Reading mutations at a minibinder interface

The starting design was a 65-residue minibinder with three helices, modelled against a bacterial pyridoxamine 5'-phosphate oxidase N-terminal domain-containing protein.

Target sequence: MIKLIDQMRELVDQALANGNPCILATASADGEPDIGYKGSMMVFDDESLAYWERTRRQHLKNIVANPKVVVLFRDTKVGVNWRFHGVATVHDDGPLRDQVMARTVAAELDKDRERKGSAVIIKLDKVTNLAGQVLQSR

Starting binder: SEEIEAEAEELFEVLVDIFREASGGKFSPRGEEYLRVMIIELEKHDHDDDFEFTREGFDAYLAAN

A model of the two together, with the target as the first chain:
Amino acid sequence: MIKLIDQMRELVDQALANGNPCILATASADGEPDIGYKGSMMVFDDESLAYWERTRRQHLKNIVANPKVVVLFRDTKVGVNWRFHGVATVHDDGPLRDQVMARTVAAELDKDRERKGSAVIIKLDKVTNLAGQVLQSR
Amino acid sequence: SEEIEAEAEELFEVLVDIFREASGGKFSPRGEEYLRVMIIELEKHDHDDDFEFTREGFDAYLAAN
């Protein structure tokens, strides 16, 4: 069962402000890796993460071609670390895009003044610690 | 610093596992070096979402070193 806990919501939603932004890992159809910080990563609901994809670069191309992604989070002050495995979907319009945009931290949304970004929602199928020990799974 | 290097190595080990699985276990030593450079460059850019490390950038790094 995947059910994200309150601590995960608090720490992920405040990650950028706390200096602990999440890292998104995607791969092309051929397995070429791409990693980057996604400061807008948030816990969207009990089973999903979301972020505002404002740059629309290689991560977006990778997600369209290969939707399996991993999100990494670590907070050494609290002593927690997580790997979130899931399947990403891209929302260029509609109510899910509006919800993600409305919940995107100002620091990231203000960099997309024309609001041309996409909402990316990641439906989780596994949560582990960094060592790969399964904490939650479908 | 030693703390930054330790954090980078821990992140590298996690990501290597992910990308080896994605490549069917054929993630080469060159691919591992690429990933190390990506992590180092990611850390230099101070959590900047605008930064994206590319394959062309990695090839330029190798040519310069």

Binder helix 1 laid L11, V14, L15, I18 and F19 across a largely nonpolar target surface that included I23, I35, V70 and L72. From helix 2, binder M38 and L42 covered the target stretch from P33 to Y37, and the acidic loop that followed reached target K38, R54 and R57. Every structure and outcome here came from computational prediction, and none was measured. Each mutant was built on the running best and compared with it.

1. Carrying E7->Y, the binder was predicted to attach about as firmly as before. Binder E7, in helix 1, had only grazed target R74, whereas the tyrosine rested against it. Aromatic rings often pair well with arginine, but this contact brought no clear benefit, and the starting design stayed.

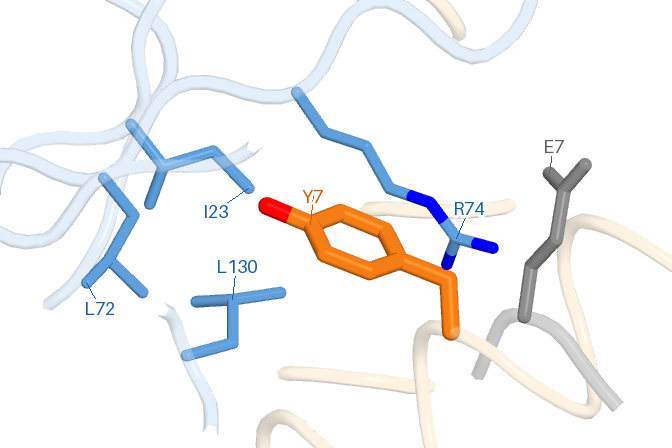
E7->Y with the old side chain in gray, the new one in orange, and target I23, L72, R74 and L130 in blue. Only one of the repeated predictions is pictured each time, with dashes for its possible hydrogen bonds; some don't hold up in repeat predictions, and the text doesn't count them.

2. For F27->N, the prediction was that binding held. The binder's loop phenylalanine had leaned on target P33, and the smaller, polar asparagine found no lasting partner. The ring contact therefore seemed dispensable, though the mutation was not kept.

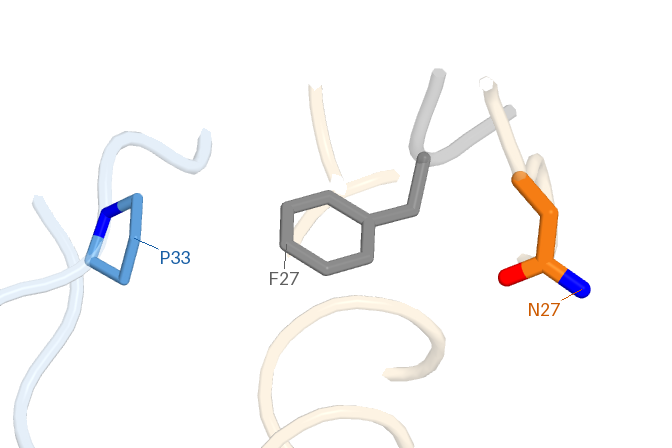
F27->N beside target P33.

3. E10->K was expected to leave binding much as it was. Reversing this helix 1 charge removed a salt bridge to target R74 and contact with target L130. Binder E7 took over the pairing with R74, which may have offset the loss. The running best did not change.

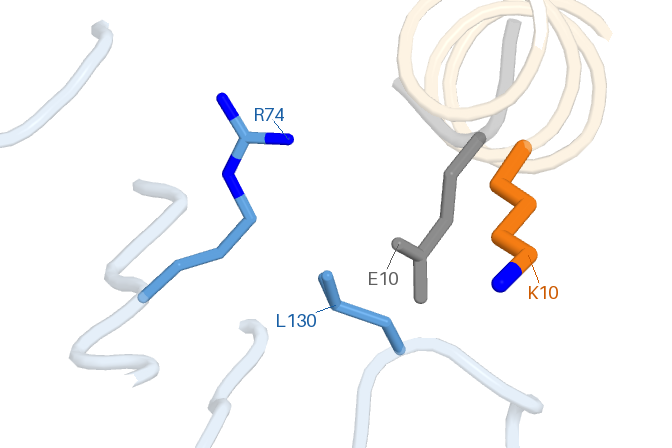
E10->K with target R74 and L130.

4. With M38->Y, the modelled binder attached with about equal firmness. The helix 2 methionine had lain against target P33, D34 and I35. Tyrosine gave up the proline but added hydrogen bonds to D34 and the I35 backbone, apparently an even trade, and was not retained.

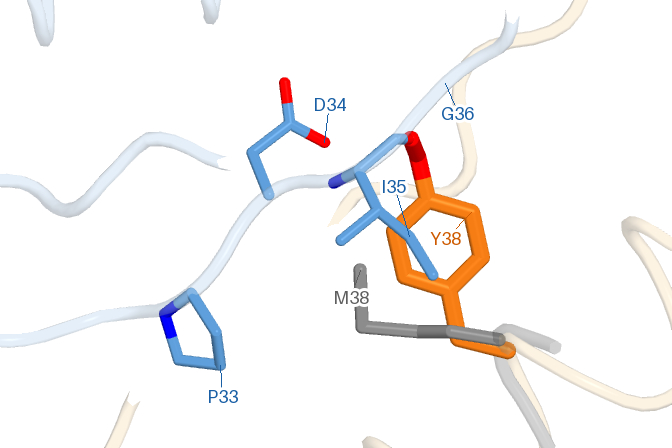
M38->Y alongside target P33, D34, I35 and G36.

5. In the case of F19->M/L42->M, predicted binding held. Binder M19 kept the ring's contacts with target A27 and P33, losing I35 but reaching A25 and T26. Binder M42 stayed on target I35, G36 and Y37 while losing I23. Flexible nonpolar replacements seemed tolerable as a pair, but neither was carried forward from this mutant.

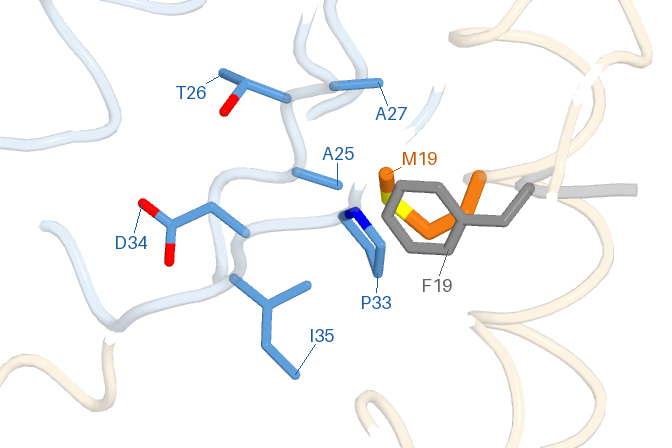
F19->M among target A25, T26, A27, P33 and I35.

6. I18->Q/F53->Y was expected to weaken binding. Binder I18 had sat against target V70 and R83, while loop residue F53 only brushed target D34. The mutant could not be placed reliably on the target, so its contacts were unknown, and it was dropped. A polar amide on the nonpolar face of helix 1 was a plausible cause, although neither mutation was tested alone.

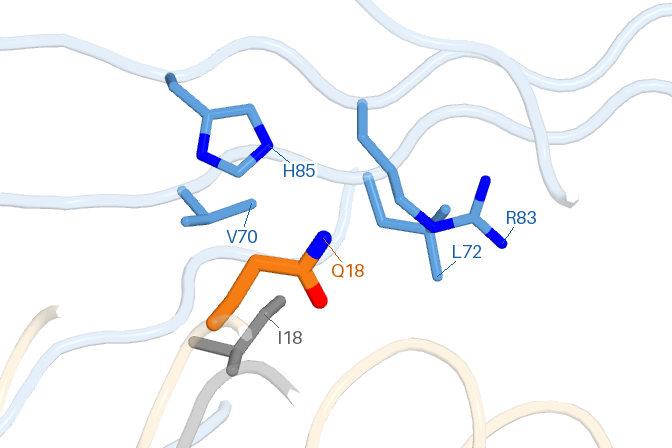
I18->Q near target V70, L72, R83 and H85.

7. Carrying A22->L, the binder was predicted to attach far more firmly. The helix 1 alanine had made no persistent contact. Leucine reached target strand residues A25, T26, K68, V69 and V70, and its backbone hydrogen-bonded to target N66. The larger side chain probably filled a space that a methyl group left open, outweighing losses elsewhere, such as the salt bridge from binder E10 to target R74. This mutant became the running best.

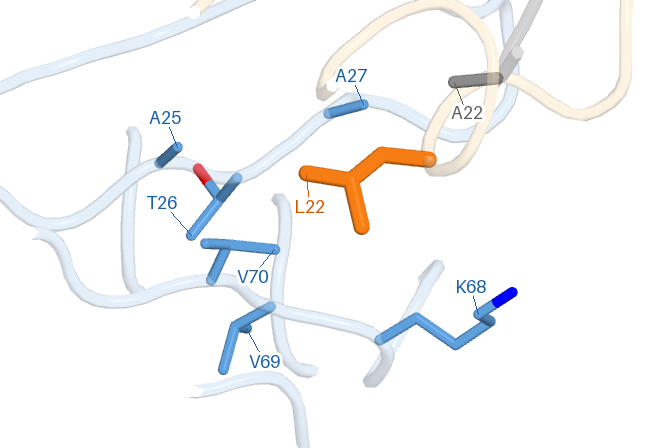
A22->L with target A25, T26, K68, V69 and V70.

8. For L42->M/E43->L, computed binding improved greatly, and both helix 2 mutations were kept. Binder M42 touched target I23, I35, G36 and Y37 just as leucine had. Binder E43 had skimmed target Y37 and R74, and L43 skimmed only Y37. Elsewhere, binder E7 and L11 engaged target R74. These modest changes did not explain so large a gain, and L42->M had already appeared in a neutral pair, so the credit could not be assigned.

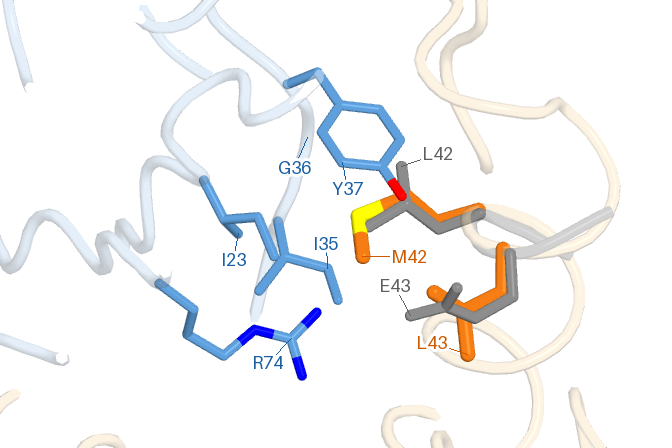
L42->M/E43->L with target I23, I35, G36, Y37 and R74.

9. G57->D was expected to improve binding, and it joined the running best. Neither residue at this helix 3 position held a lasting target contact in this comparison, so the contacts left the gain unexplained. An effect on backbone flexibility or longer-range charge attraction was possible.

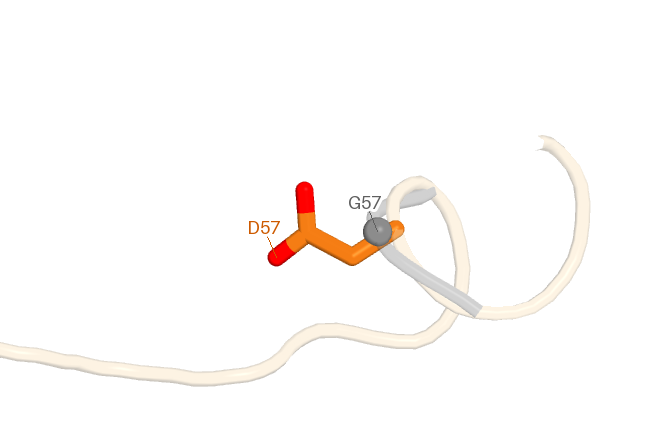
G57->D, with no target residue near enough to be drawn.

10. With L22->E/L35->I, the modelled binder attached far less firmly. Binder E22 formed a salt bridge with target K68 and a hydrogen bond with H85, but lost the leucine's broad packing. In helix 2, binder I35 kept target P33 and lost target I35. Given mutant 7, the loss at position 22 was the likelier cause, suggesting that new polar bonds need not repay lost nonpolar contact. The pair was discarded.

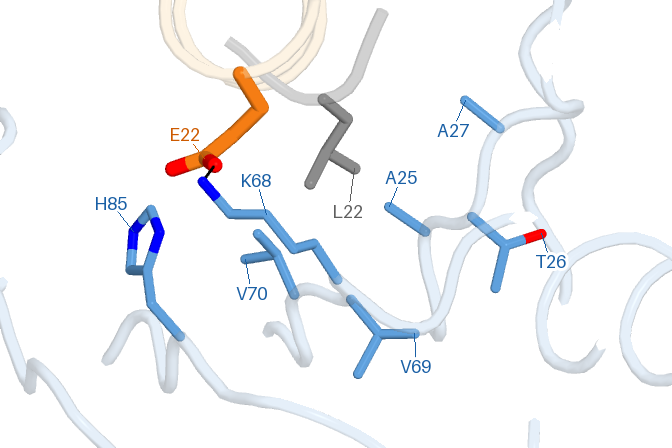
L22->E among target A25, T26, K68, V70 and H85.

11. For Y34->F/D49->M, the prediction was that binding improved. Binder loop residue D49 had formed salt bridges with target R54 and K111, but sat near the like-charged E108. Methionine instead nestled against target L16, G39, A107 and E108, with a hydrogen bond between its backbone and that of G39. In helix 2, binder Y34 had rested on target E32 and P33, whereas F34 merely grazed E32. Added packing and less repulsion may have helped, but neither mutation was isolated. Both were carried forward.

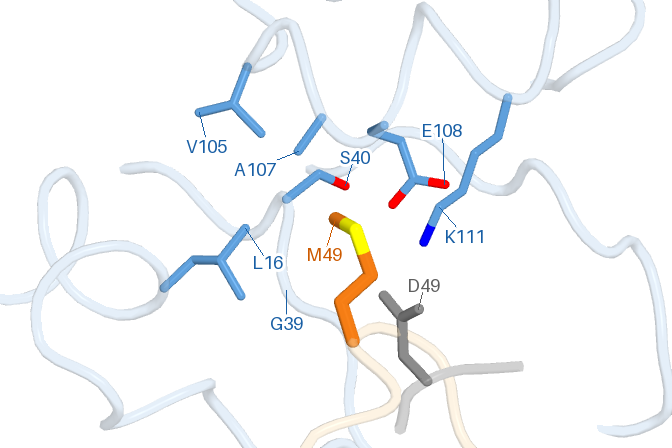
D49->M with target L16, G39, A107, E108 and K111.

12. E52->D/D57->Y was expected to weaken binding sharply. Binder loop residue E52 had hydrogen-bonded to the backbone of target Q58 and H59. Aspartate, one carbon shorter, lost those bonds and lay against target R57, still near the negative target D34. Binder D57, which by now formed a salt bridge with target R57, gave way to a tyrosine with no stable partner. Either loss could have mattered, and the pair was rejected.

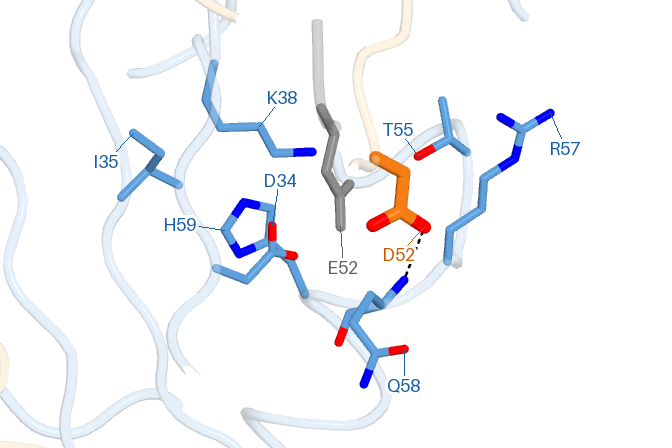
E52->D near target D34, R57, Q58 and H59.

13. Carrying M49->S, the binder was predicted to attach with about equal firmness. Serine exchanged the methionine's packing for hydrogen bonds to target R54 and E108. Since such different uncharged residues performed alike, any contribution of position 49 to mutant 11 may have come more from removing charge than from adding bulk. Methionine stayed.

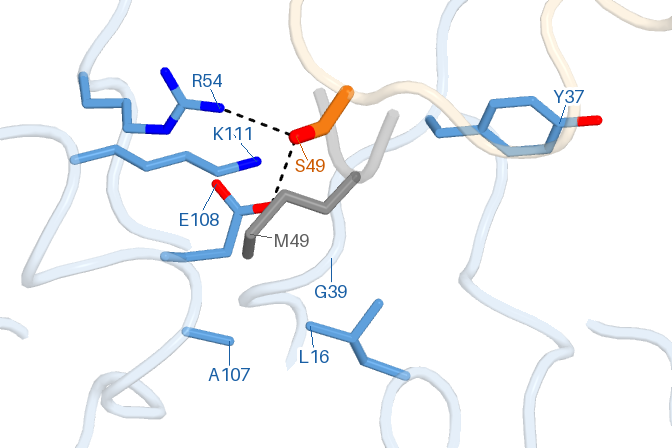
M49->S with target L16, G39, R54 and E108.

14. With L22->F, computed binding worsened. The ring still met target T26, K68, V69 and V70 and added A27, but lost A25 and the backbone hydrogen bond to N66. Neighbouring binder S23 also let go of target G31. The site apparently suited leucine's shape better than a larger, flat ring, and leucine was retained.

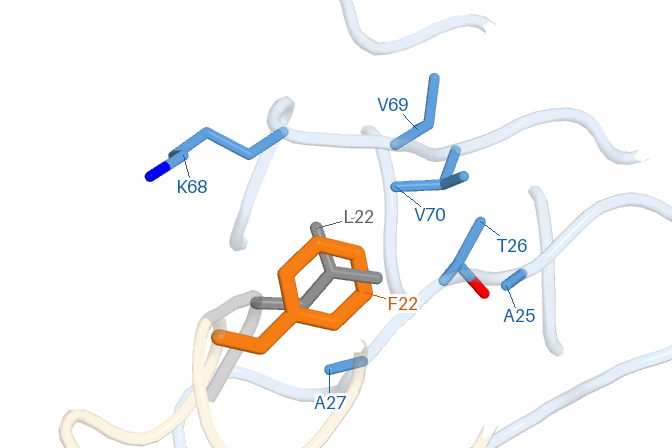
L22->F among target A25, T26, A27, K68, V69 and V70.

15. V14->W/E21->L was expected to weaken binding greatly. In helix 1, binder W14 kept the valine's contact with target L130 and added R74. Binder L21 forfeited the glutamate's salt bridge with target K126 and scarcely reached K68 and H85. Contacts also shifted at binder L11, F19 and S23, so the bulky tryptophan may have displaced the helix, though the lost charge could also have contributed. Neither mutation was kept.

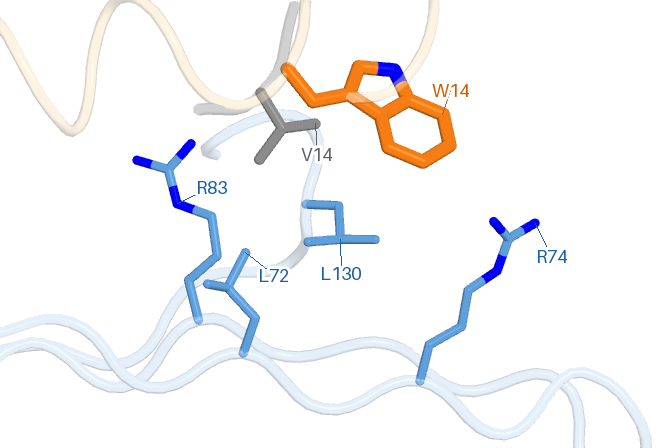
V14->W with target L72, R74, R83 and L130.

16. Carrying E21->R/I39->V, the modelled binder attached about as firmly as the running best, which stayed. Binder R21 faced target K126 with a like charge in place of a salt bridge, while V39, in helix 2, preserved the isoleucine's contact with target I35. A new salt bridge from binder D17 to target R83 may have compensated. This tolerance at position 21 cast more suspicion on the tryptophan in mutant 15.

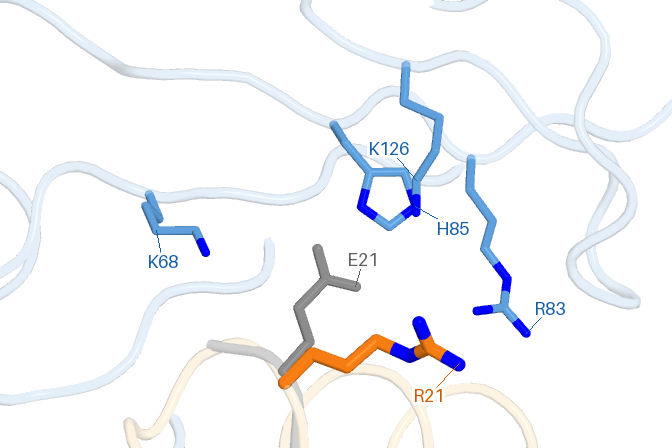
E21->R near target K68, R83, H85 and K126.

The best design overall was mutant 11, carrying A22->L/Y34->F/L42->M/E43->L/D49->M/G57->D. Its interface was modelled with confidence, and its predicted binding was far better than that of the starting design.

Final binder: SEEIEAEAEELFEVLVDIFRELSGGKFSPRGEEFLRVMIIEMLKHDHDMDFEFTREDFDAYLAAN

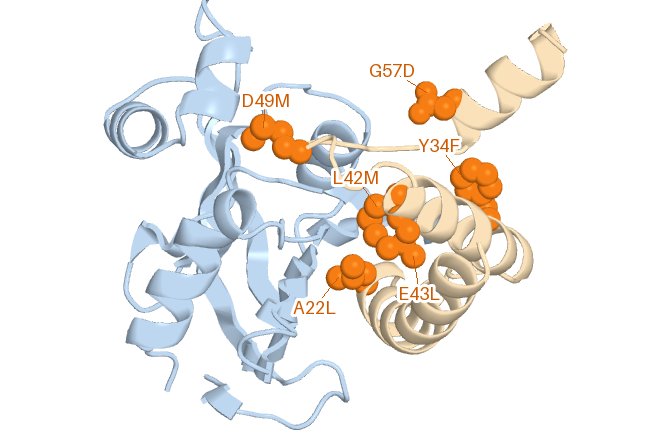
The final complex, with the target in pale blue, the binder in pale orange, and side chains that differ from the start as orange spheres.

For this target, the predictions favored a broad nonpolar binder face, with L15, I18 and F19 on helix 1 and M38 and M42 on helix 2. The clearest preference was at binder position 22, where leucine, lying against target A25, T26 and K68 to V70, outperformed both alanine and phenylalanine. Binder M42 and L43 were favored as a pair, as were F34 and M49, although serine served about as well at 49. Polar contacts completed the preferred interface, with binder E52 long enough to reach the backbone of target Q58 and H59, and an acidic binder D57 facing target R57.

The predictions argued against an aromatic ring at binder position 22. Less certainly, because the evidence came from paired mutations, they also disfavored glutamate at 22, a polar residue at 18, great bulk at 14, and shortening E52 while removing the charge at 57.